User: The target is a DUF3800 domain-containing protein from Pseudomonadota: MPKQREPNPQIPGVELPDRFSDFIVYVDESGDHSLQSINPEYPVFVLAFCLFYKSHYTHKVVPALQELKFDCFGHDLVILHEHEIRKEKGDFRVFESRQQKNGFLNRLTHIIDDSNFILISCVIDKYRLKEVHSQGNSYHIALGYCLETLFEFVSEKGQQALDTHVVVEMRGRKEDTCSGQLIPDTVLSFSSAA
The starting nanobody, numbered sequentially like the target, is: QLQLVETGGGLVKPGGSLRLSCVVSGFNVRNFDMAWVRQAPGKELEWVSSIWDLLGVTYYEDSVKGRFTISTDNAKNTLYLQMSSLKPEDTAVYYCARERSLYIGTVGGIVHWGQGTQVTVSS

Here is the predicted structure of the unmutated complex.
């Protein structure tokens, strides 16, 4: 018998309905999703859902990342982009030695290891996808597969009637609609007509 | 328990219109790729149209483009197919379905479907 979900006690004197699941999902992708021009050296598209338990994420992961940012940069407005870190560009030019960079990466890796996230991923072989004659593109198909898997996971936890948010990181194309502010603008609701 | 219940079929003259409805329970229609498929007497199952409301995309089989419109009402968890300029070759049992995203626009990926509703286009 699954435990009843506890109310959110964060704001004294405010009664909030039990609307949100225990999970938050962040999406990342690799590879080009175009089927018109396939790179034979990398003929794949990968979409990954990183599922976090919100209580652990907000209580452990976010504070640890914030502390890392303050320790390394003196402030917390730094966005941790992998390629900027790897190439020591932008804000990551503060590294004065290989030892200092490795110390930063070790702390970051430890935070990720302790994040307790669950990975749902879809790898698309673009050549094989073209053979199926689907109307969808690689991104929509991968997103659909991951969303179907997420629905099954949330249903196994008894939370399919609650909203689970899926956050897509804004990139160049998605920045077309969000002027200068990183705003998660993709919301996925899982609800059943009980 | 998942249920998809189609209604709205009937007899209509060529050039006429019908609106099919599919009331869904057990999942939120906006989150998944939803489709209408049909089977004419003695024929194979044929994909007609798909909608994925979450992504704001719709797809239509070529022979129905411009004549049929797929839509949803998320407050009622209901899928619709508005059919106009109906032809005798549109005569079929129409099914509401949820399909796997890999197979959008095919019949090979249907994971759930309803009982069907008969559409007959005859003079």
């Amino acid at each position: 018998m699954p435990k009843q979900r506890e109310p959110n006690p964060q704001i004294p004197g405010v009664e909030l309905p039990d609307r949100f699941s225990d999970f938050i999902v962040y999406v990342d992708e690799s590879g080009d999703h175009s089927l018109q021009s396939i790179n034979p050296e990398y003929p794949v598209f990968v979409l990954a859902f990183c599922l976090f338990y919100k209580s652990h994420y907000t209580h452990k992961v976010v504070p640890a990342l914030q502390e890392l940012k303050f320790d390394c940069f003196g402030h917390d407005l730094v966005i941790l982009h992998e390629h900027e870190i790897r190439k020591e560009k932008g804000d990551f030019r503060v590294f004065e030695s290989r030892q200092q960079k490795n110390g930063f990466l070790n702390r970051l890796t430890h935070i990720i290891d302790d994040s307790n996230f669950i990975l749902i991923s879809c790898v698309i072989d673009k050549y094989r996808l073209k053979e199926v004659h689907s109307q969808g593109n690689s991104y929509h198909i991968a997103l659909g597969y991951c969303l179907e898997t997420l629905f099954e996971f949330v249903s196994e936890k008894g939370q399919q009637a609650l909203d689970t948010h899926v956050v897509v990181e804004m990139r160049g194309r998605k920045e077309d609609t969000c002027s200068g502010q990183l705003i998660p603008d993709t919301v996925l609701s899982f609800s059943s007509a009980a | 328990q998942l249920q998809l219940v189609e209604t709205g079929g009937g007899l209509v003259k060529p050039g006429g219109s019908l609106r099919l409805s599919c009331v869904v329970s057990g999942f939120n229609v906006r989150n998944f790729d939803m489709a209408w498929v049909r089977q004419a007497p003695g024929k194979e199952l044929e994909w007609v149209s798909s909608i994925w409301d979450l992504l704001g995309v719709t797809y239509y089989e070529d022979s129905v483009k411009g004549r049929f419109t797929i839509s949803t009402d998320n407050a009622k968890n209901t899928l619709y197919l508005q059919m106009s300029s109906l032809k005798p070759e549109d005569t079929a049992v129409y099914y509401c379905a949820r399909e796997r995203s890999l197979y959008i626009g095919t019949v090979g990926g249907i994971v759930h479907w309803g009982q069907g509703t008969q559409v007959t286009v005859s003079s």

Model: No binder here has been made or tested; all structures and binding effects are predictions.

User: With G26A/L102N as the first step, would the binder hold the target more firmly?

Model: No, far less firmly, by prediction. In CDR1, G26 only grazes target S192, while L102 in CDR3 rests on target I141. Putting a polar amide beside that hydrophobic residue may be costly, but the variant cannot be placed reliably. The start remains the working design.

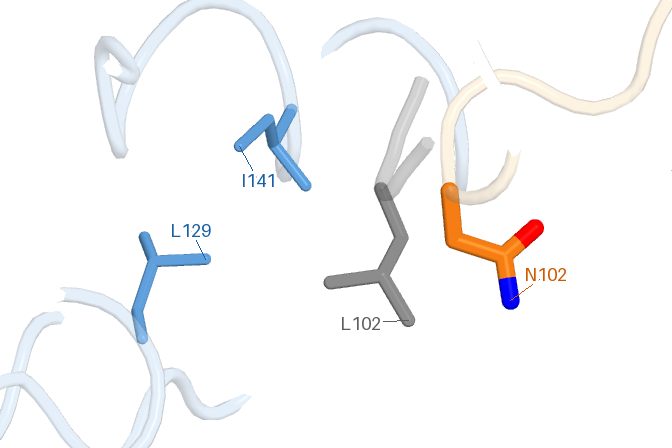
L102N is shown near target L129 and I141, with the old side chain gray, the new one orange and target residues blue. Throughout, dashed lines are the polar contacts of just the one model drawn; the description keeps to bonds found in a majority of the models.

User: Is Y59W/R100G likely to strengthen binding?

Model: No, it is predicted to weaken it. Y59 in CDR2 lies against target Q135 and G136, and R100 in CDR3 brushes target E148. A larger ring might crowd the site, or glycine might loosen the loop, but no dependable model settles this.

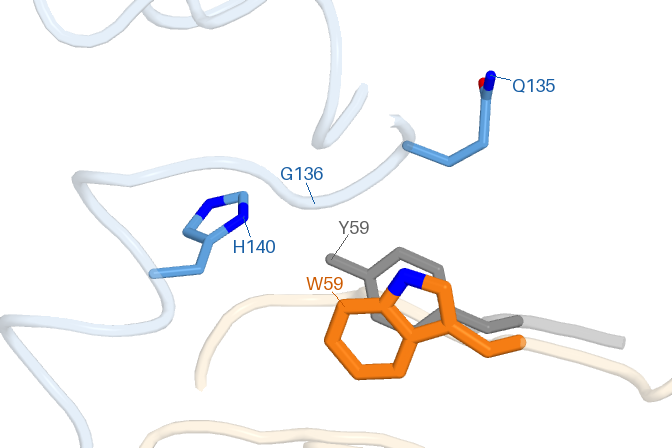
Y59W is shown with target Q135, G136 and H140.

User: If the D33T/W52F variant were made, would it lose grip?

Model: No, its predicted grip tightens greatly, and it becomes the working design. In CDR2, W52 meets H140, G144 and L147 on a target helix; F52 meets L143, G144 and L147. The smaller ring may fit this hydrophobic patch better, and binder L55 now reaches target Y139. Binder position 33 makes no stable contact either way, though removing its charge could also matter.

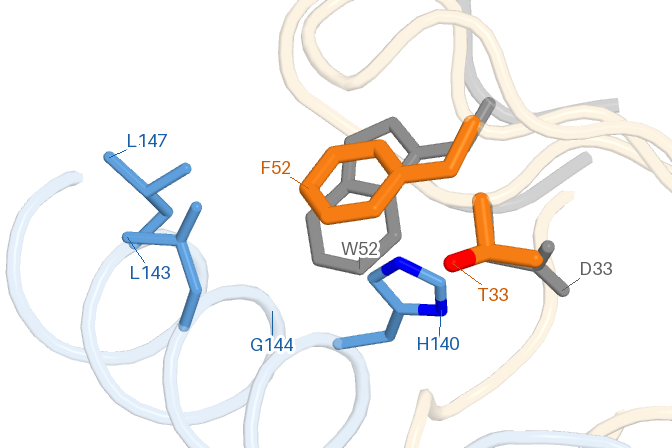
D33T/W52F is shown with target H140, L143, G144 and L147.

User: Does N28S/I104W favour binding or disfavour it?

Model: It disfavours binding in the predictions. In CDR1, S28 loses asparagine's hydrogen bonds to target S191. In CDR3, I104 touches target Q135, whereas tryptophan also covers H133, G136 and I141. However, the binder shifts, losing its contacts with target L143 and Y139, so the added bulk may compromise the fit elsewhere.

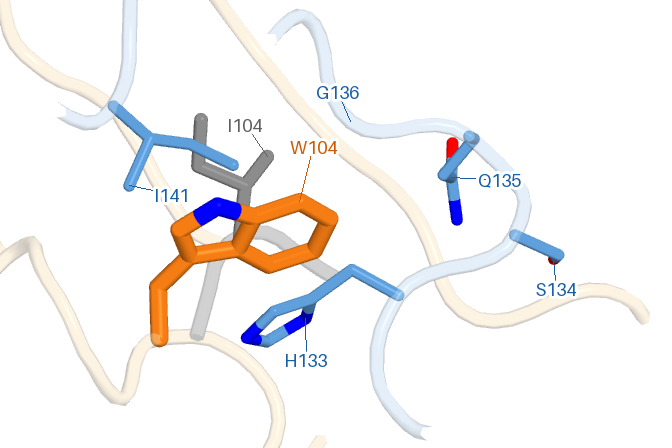
I104W is shown with target H133, Q135, G136 and I141.

User: With N31P/V57N, would the binder hold on more firmly?

Model: Yes, the computed hold is firmer, and both mutations carry forward. P31 sits against target F190 as asparagine does, while N57 only skims target H140, where valine packs. Proline may stiffen CDR1 usefully, but the contacts do not clearly explain the gain.

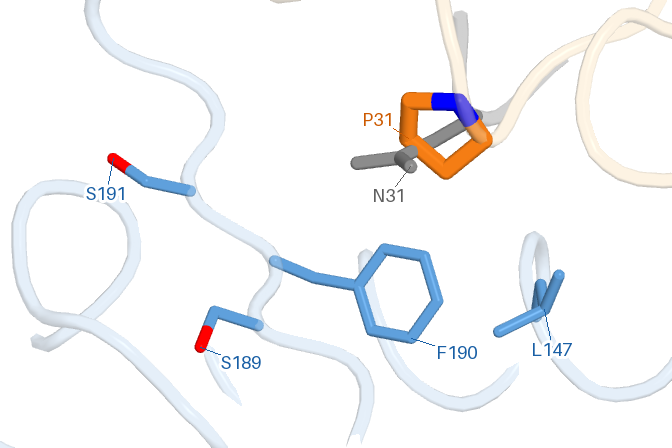
N31P is shown with target S189, F190 and S191.

User: Is N28S/R100H likely to strengthen binding?

Model: No, it is predicted to be about neutral, so the working design stays. Binder position 28 trades a hydrogen bond to the backbone of target S191 for contact with F190, perhaps an even exchange. H100, like arginine, hardly reaches target E148.

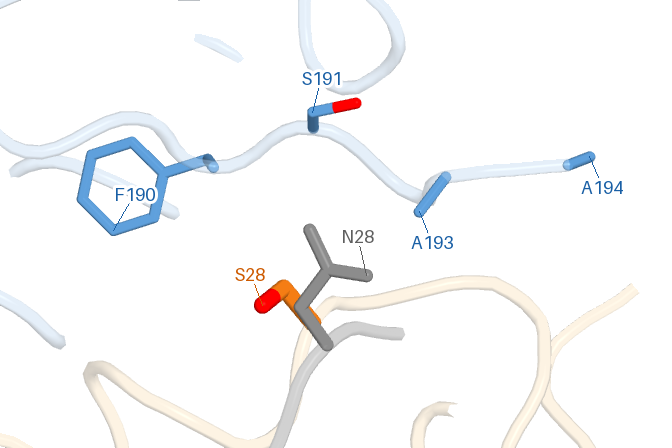
N28S is shown with target F190 and S191.

User: Would an N57V/R100Y variant lose grip?

Model: No, its modelled grip tightens, and it becomes the working design. The restored V57 again lies against target H140, and binder N28 gains hydrogen bonds to the backbone of target S189 and F190. Y100 only brushes target E148, as arginine does, so any benefit from it is probably indirect. Neither mutation can take sole credit.

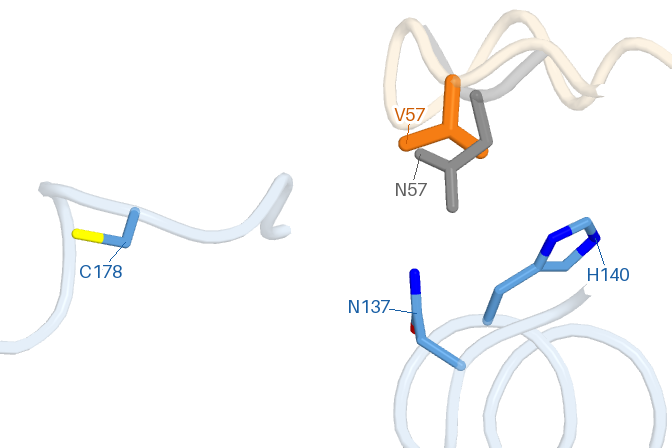
N57V is shown with target N137, H140 and C178.

User: Does F52S/S101Q favour binding or disfavour it?

Model: It strongly disfavours predicted binding. Binder F52 covers target H140, L143 and L147, while S101 nestles against target G144 and hydrogen-bonds to E148. The variant has no trustworthy placement, but serine plausibly leaves the hydrophobic patch bare, and glutamine may crowd the helix.

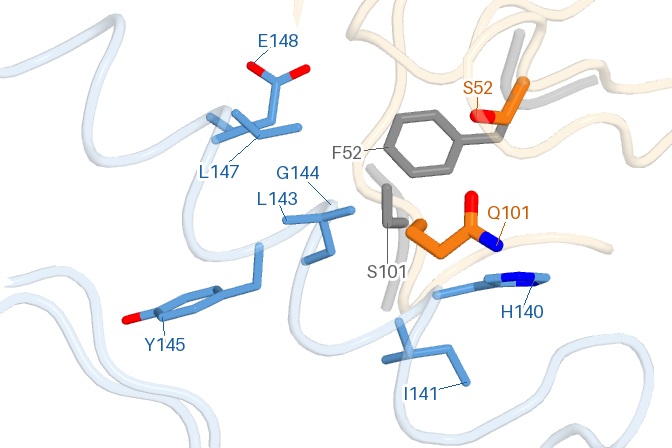
F52S/S101Q is shown with target H140, L143, G144, L147 and E148.

User: With F32Y/S101R, would the binder hold on more firmly?

Model: No, the expected hold is far weaker. Y32 gains a hydrogen bond to target E152 but loses phenylalanine's contacts with target F151 and F190. R101 replaces serine's hydrogen bonds to target E148 with a salt bridge. The binder also shifts, and its N28 loses its bonds to target S189 and F190. The new polar contacts apparently cannot repay these losses.

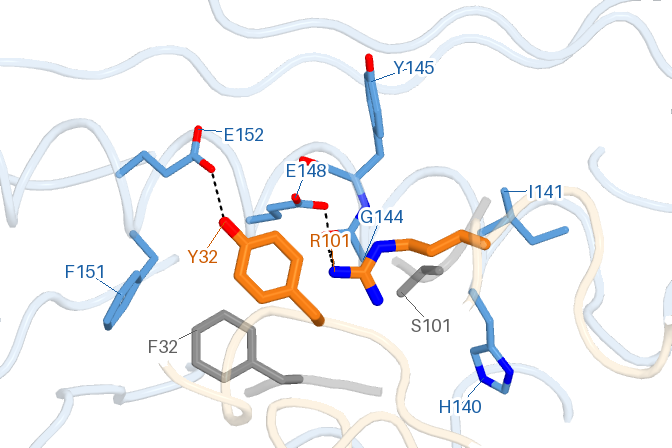
F32Y/S101R is shown with target G144, E148, F151 and E152.

User: Is F52L/Y100K likely to strengthen binding?

Model: No, a large weakening is predicted. L52 merely grazes target H140 and G144, giving up the ring's contacts with L143 and L147, and the binder moves. K100 stays as marginal to target E148 as tyrosine. This suggests that hydrophobicity alone is not enough at position 52.

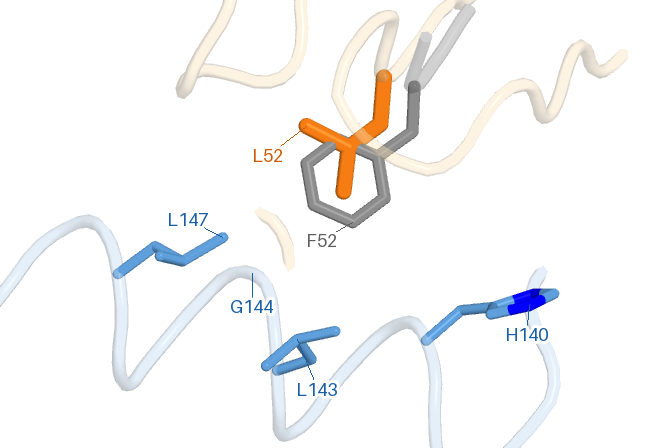
F52L is shown with target H140, L143, G144 and L147.

User: If R98L/Y100F were made, would it lose grip?

Model: Yes, its predicted grip loosens. L98 loses arginine's faint contact with target F151, and F100 skims target E148 as before. Binder N28 rearranges its hydrogen bonds, and framework W47 leaves target Q135. Since both mutated residues are peripheral, the cost may come through the shape of CDR3.

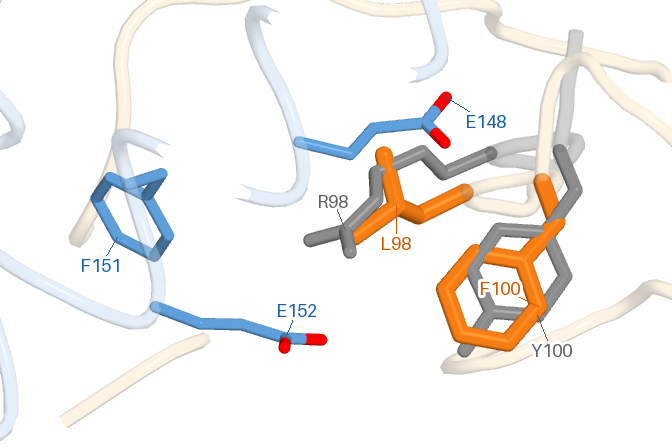
R98L/Y100F is shown with target E148, F151 and E152.

User: Does Y59T/Y103H favour binding or disfavour it?

Model: Neither, the predictions suggest, and the working design stays. Binder Y59 lies against target Q135, G136 and H140, hydrogen-bonding to the last, whereas threonine scarcely reaches Q135. Binder position 103 only brushes target H133 either way. The contacts do not explain why the loss is tolerated.

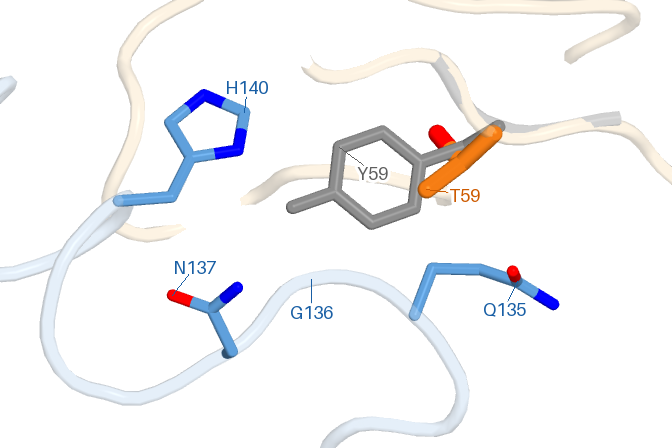
Y59T is shown with target Q135, G136 and H140.

User: Would P31V/F32Y give a firmer hold?

Model: No, the computed hold is much weaker. V31 keeps proline's contact with target F190 and adds F151, but Y32 loses F190. The binder shifts, breaking the bonds from its N28 to target S189 and F190. Both steps containing F32Y show this pattern, which casts suspicion on the added hydroxyl without isolating it.

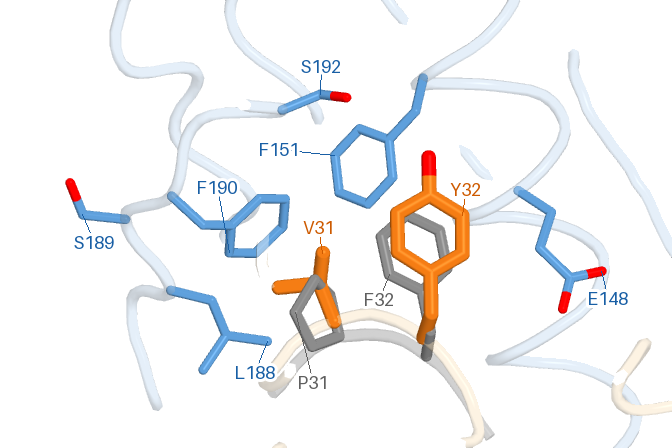
P31V/F32Y is shown with target E148, F151 and F190.

User: Is F52Y/Y100V likely to strengthen binding?

Model: No, it is predicted to weaken it sharply. Y52 keeps target H140 and L147 and hydrogen-bonds to the backbone of G144, but loses L143. A hydroxyl may be unwelcome in this hydrophobic patch. V100 still just skims target E148, though losing that ring could contribute.

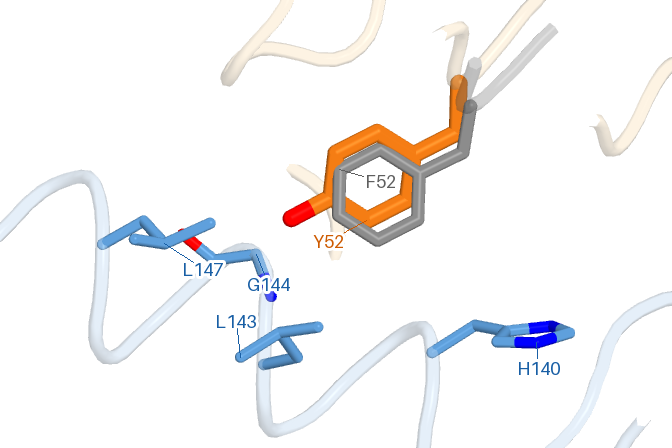
F52Y is shown with target H140, L143, G144 and L147.

User: Would an F52I/Y100R variant lose grip?

Model: Yes, its modelled grip loosens greatly. I52 keeps only a trace of contact with target H140, losing L143 and L147, and the binder shifts. R100 remains at the fringe of target E148. Like leucine, isoleucine seems a poor substitute for a flat ring, although both come with a mutation at position 100.

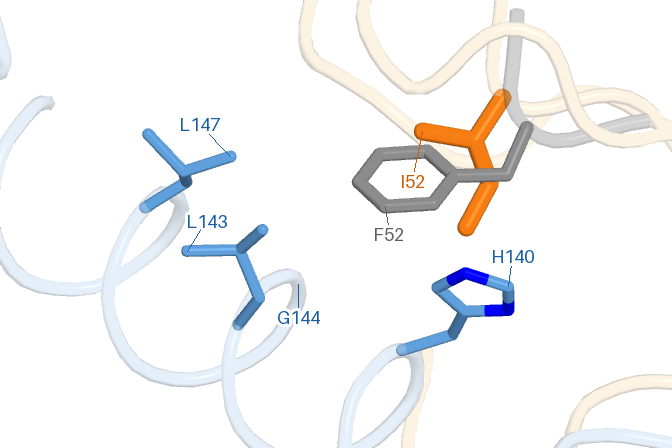
F52I is shown with target H140, L143, G144 and L147.

User: Does L55I/L102R favour binding or disfavour it?

Model: Neither, by prediction, so it is not carried forward. I55 keeps leucine's contacts and adds a backbone hydrogen bond with target G180. R102 gives up leucine's packing on target I141 and its backbone bond to H133, only grazing I141, Y145 and E148. Both mutations may be mild, or their effects may cancel.

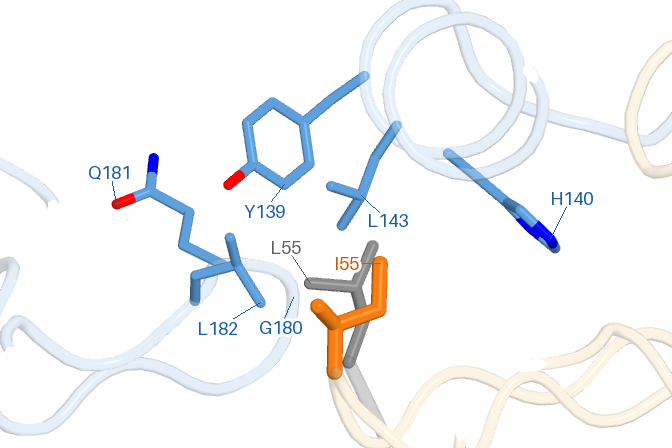
L55I is shown with target Y139, H140, L143, G180, Q181 and L182.

User: With S101F/I104P, would the binder hold on more firmly?

Model: No, far less firmly in the predictions. F101 loses serine's contact with target G144 and its hydrogen bonds to E148, while P104 loses isoleucine's contact with target H140. A new salt bridge from binder R98 to target E148 does not compensate. The ring is probably too bulky here, and proline may distort CDR3.

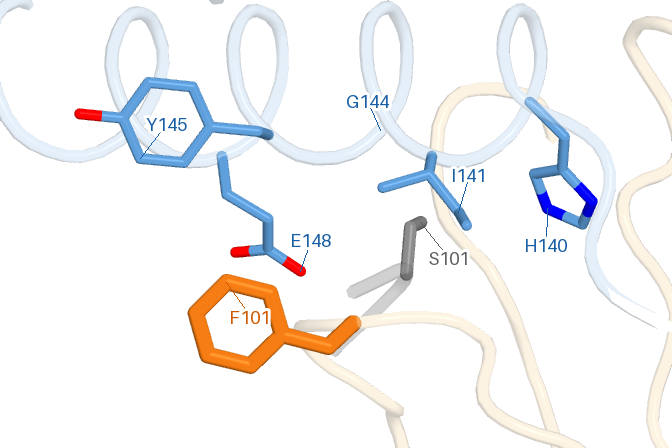
S101F is shown with target I141, G144, Y145 and E148.

User: Which design comes out best overall?

Model: The one carrying N31P/D33T/W52F/R100Y, which is predicted to bind far better than the start and has a confidently modelled interface: QLQLVETGGGLVKPGGSLRLSCVVSGFNVRPFTMAWVRQAPGKELEWVSSIFDLLGVTYYEDSVKGRFTISTDNAKNTLYLQMSSLKPEDTAVYYCAREYSLYIGTVGGIVHWGQGTQVTVSS

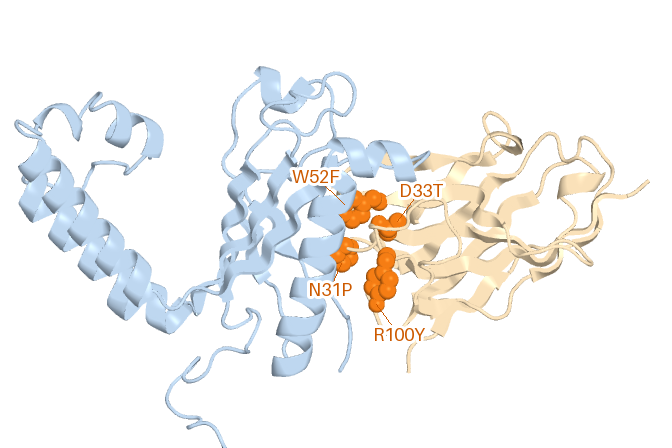
The final complex shows the target in pale blue and the binder in pale orange, with side chains that differ from the start as orange spheres.

User: What does this target want from a binder?

Model: The predictions favour close hydrophobic packing along the target helix from Y139 to F151, though paired mutations make each residue's role an inference. On the binder, that means phenylalanine at 52 against target H140, L143 and L147, and phenylalanine at 32 against target F151 and F190. Position 55 suits leucine or isoleucine, and 101 suits a small serine that fits against target G144 and bonds to E148.

Around this core, the favoured binder has N28 and P31 by target F190, V57 on target H140, T33 hydrogen-bonded to that histidine, and Y100 at the edge. Position 59 appears more tolerant.

The predictions argue against aliphatic or hydroxyl-bearing replacements at 52, tyrosine at 32 and large side chains at 101. They also warn against adding a hydrogen bond or salt bridge at the expense of the existing fit.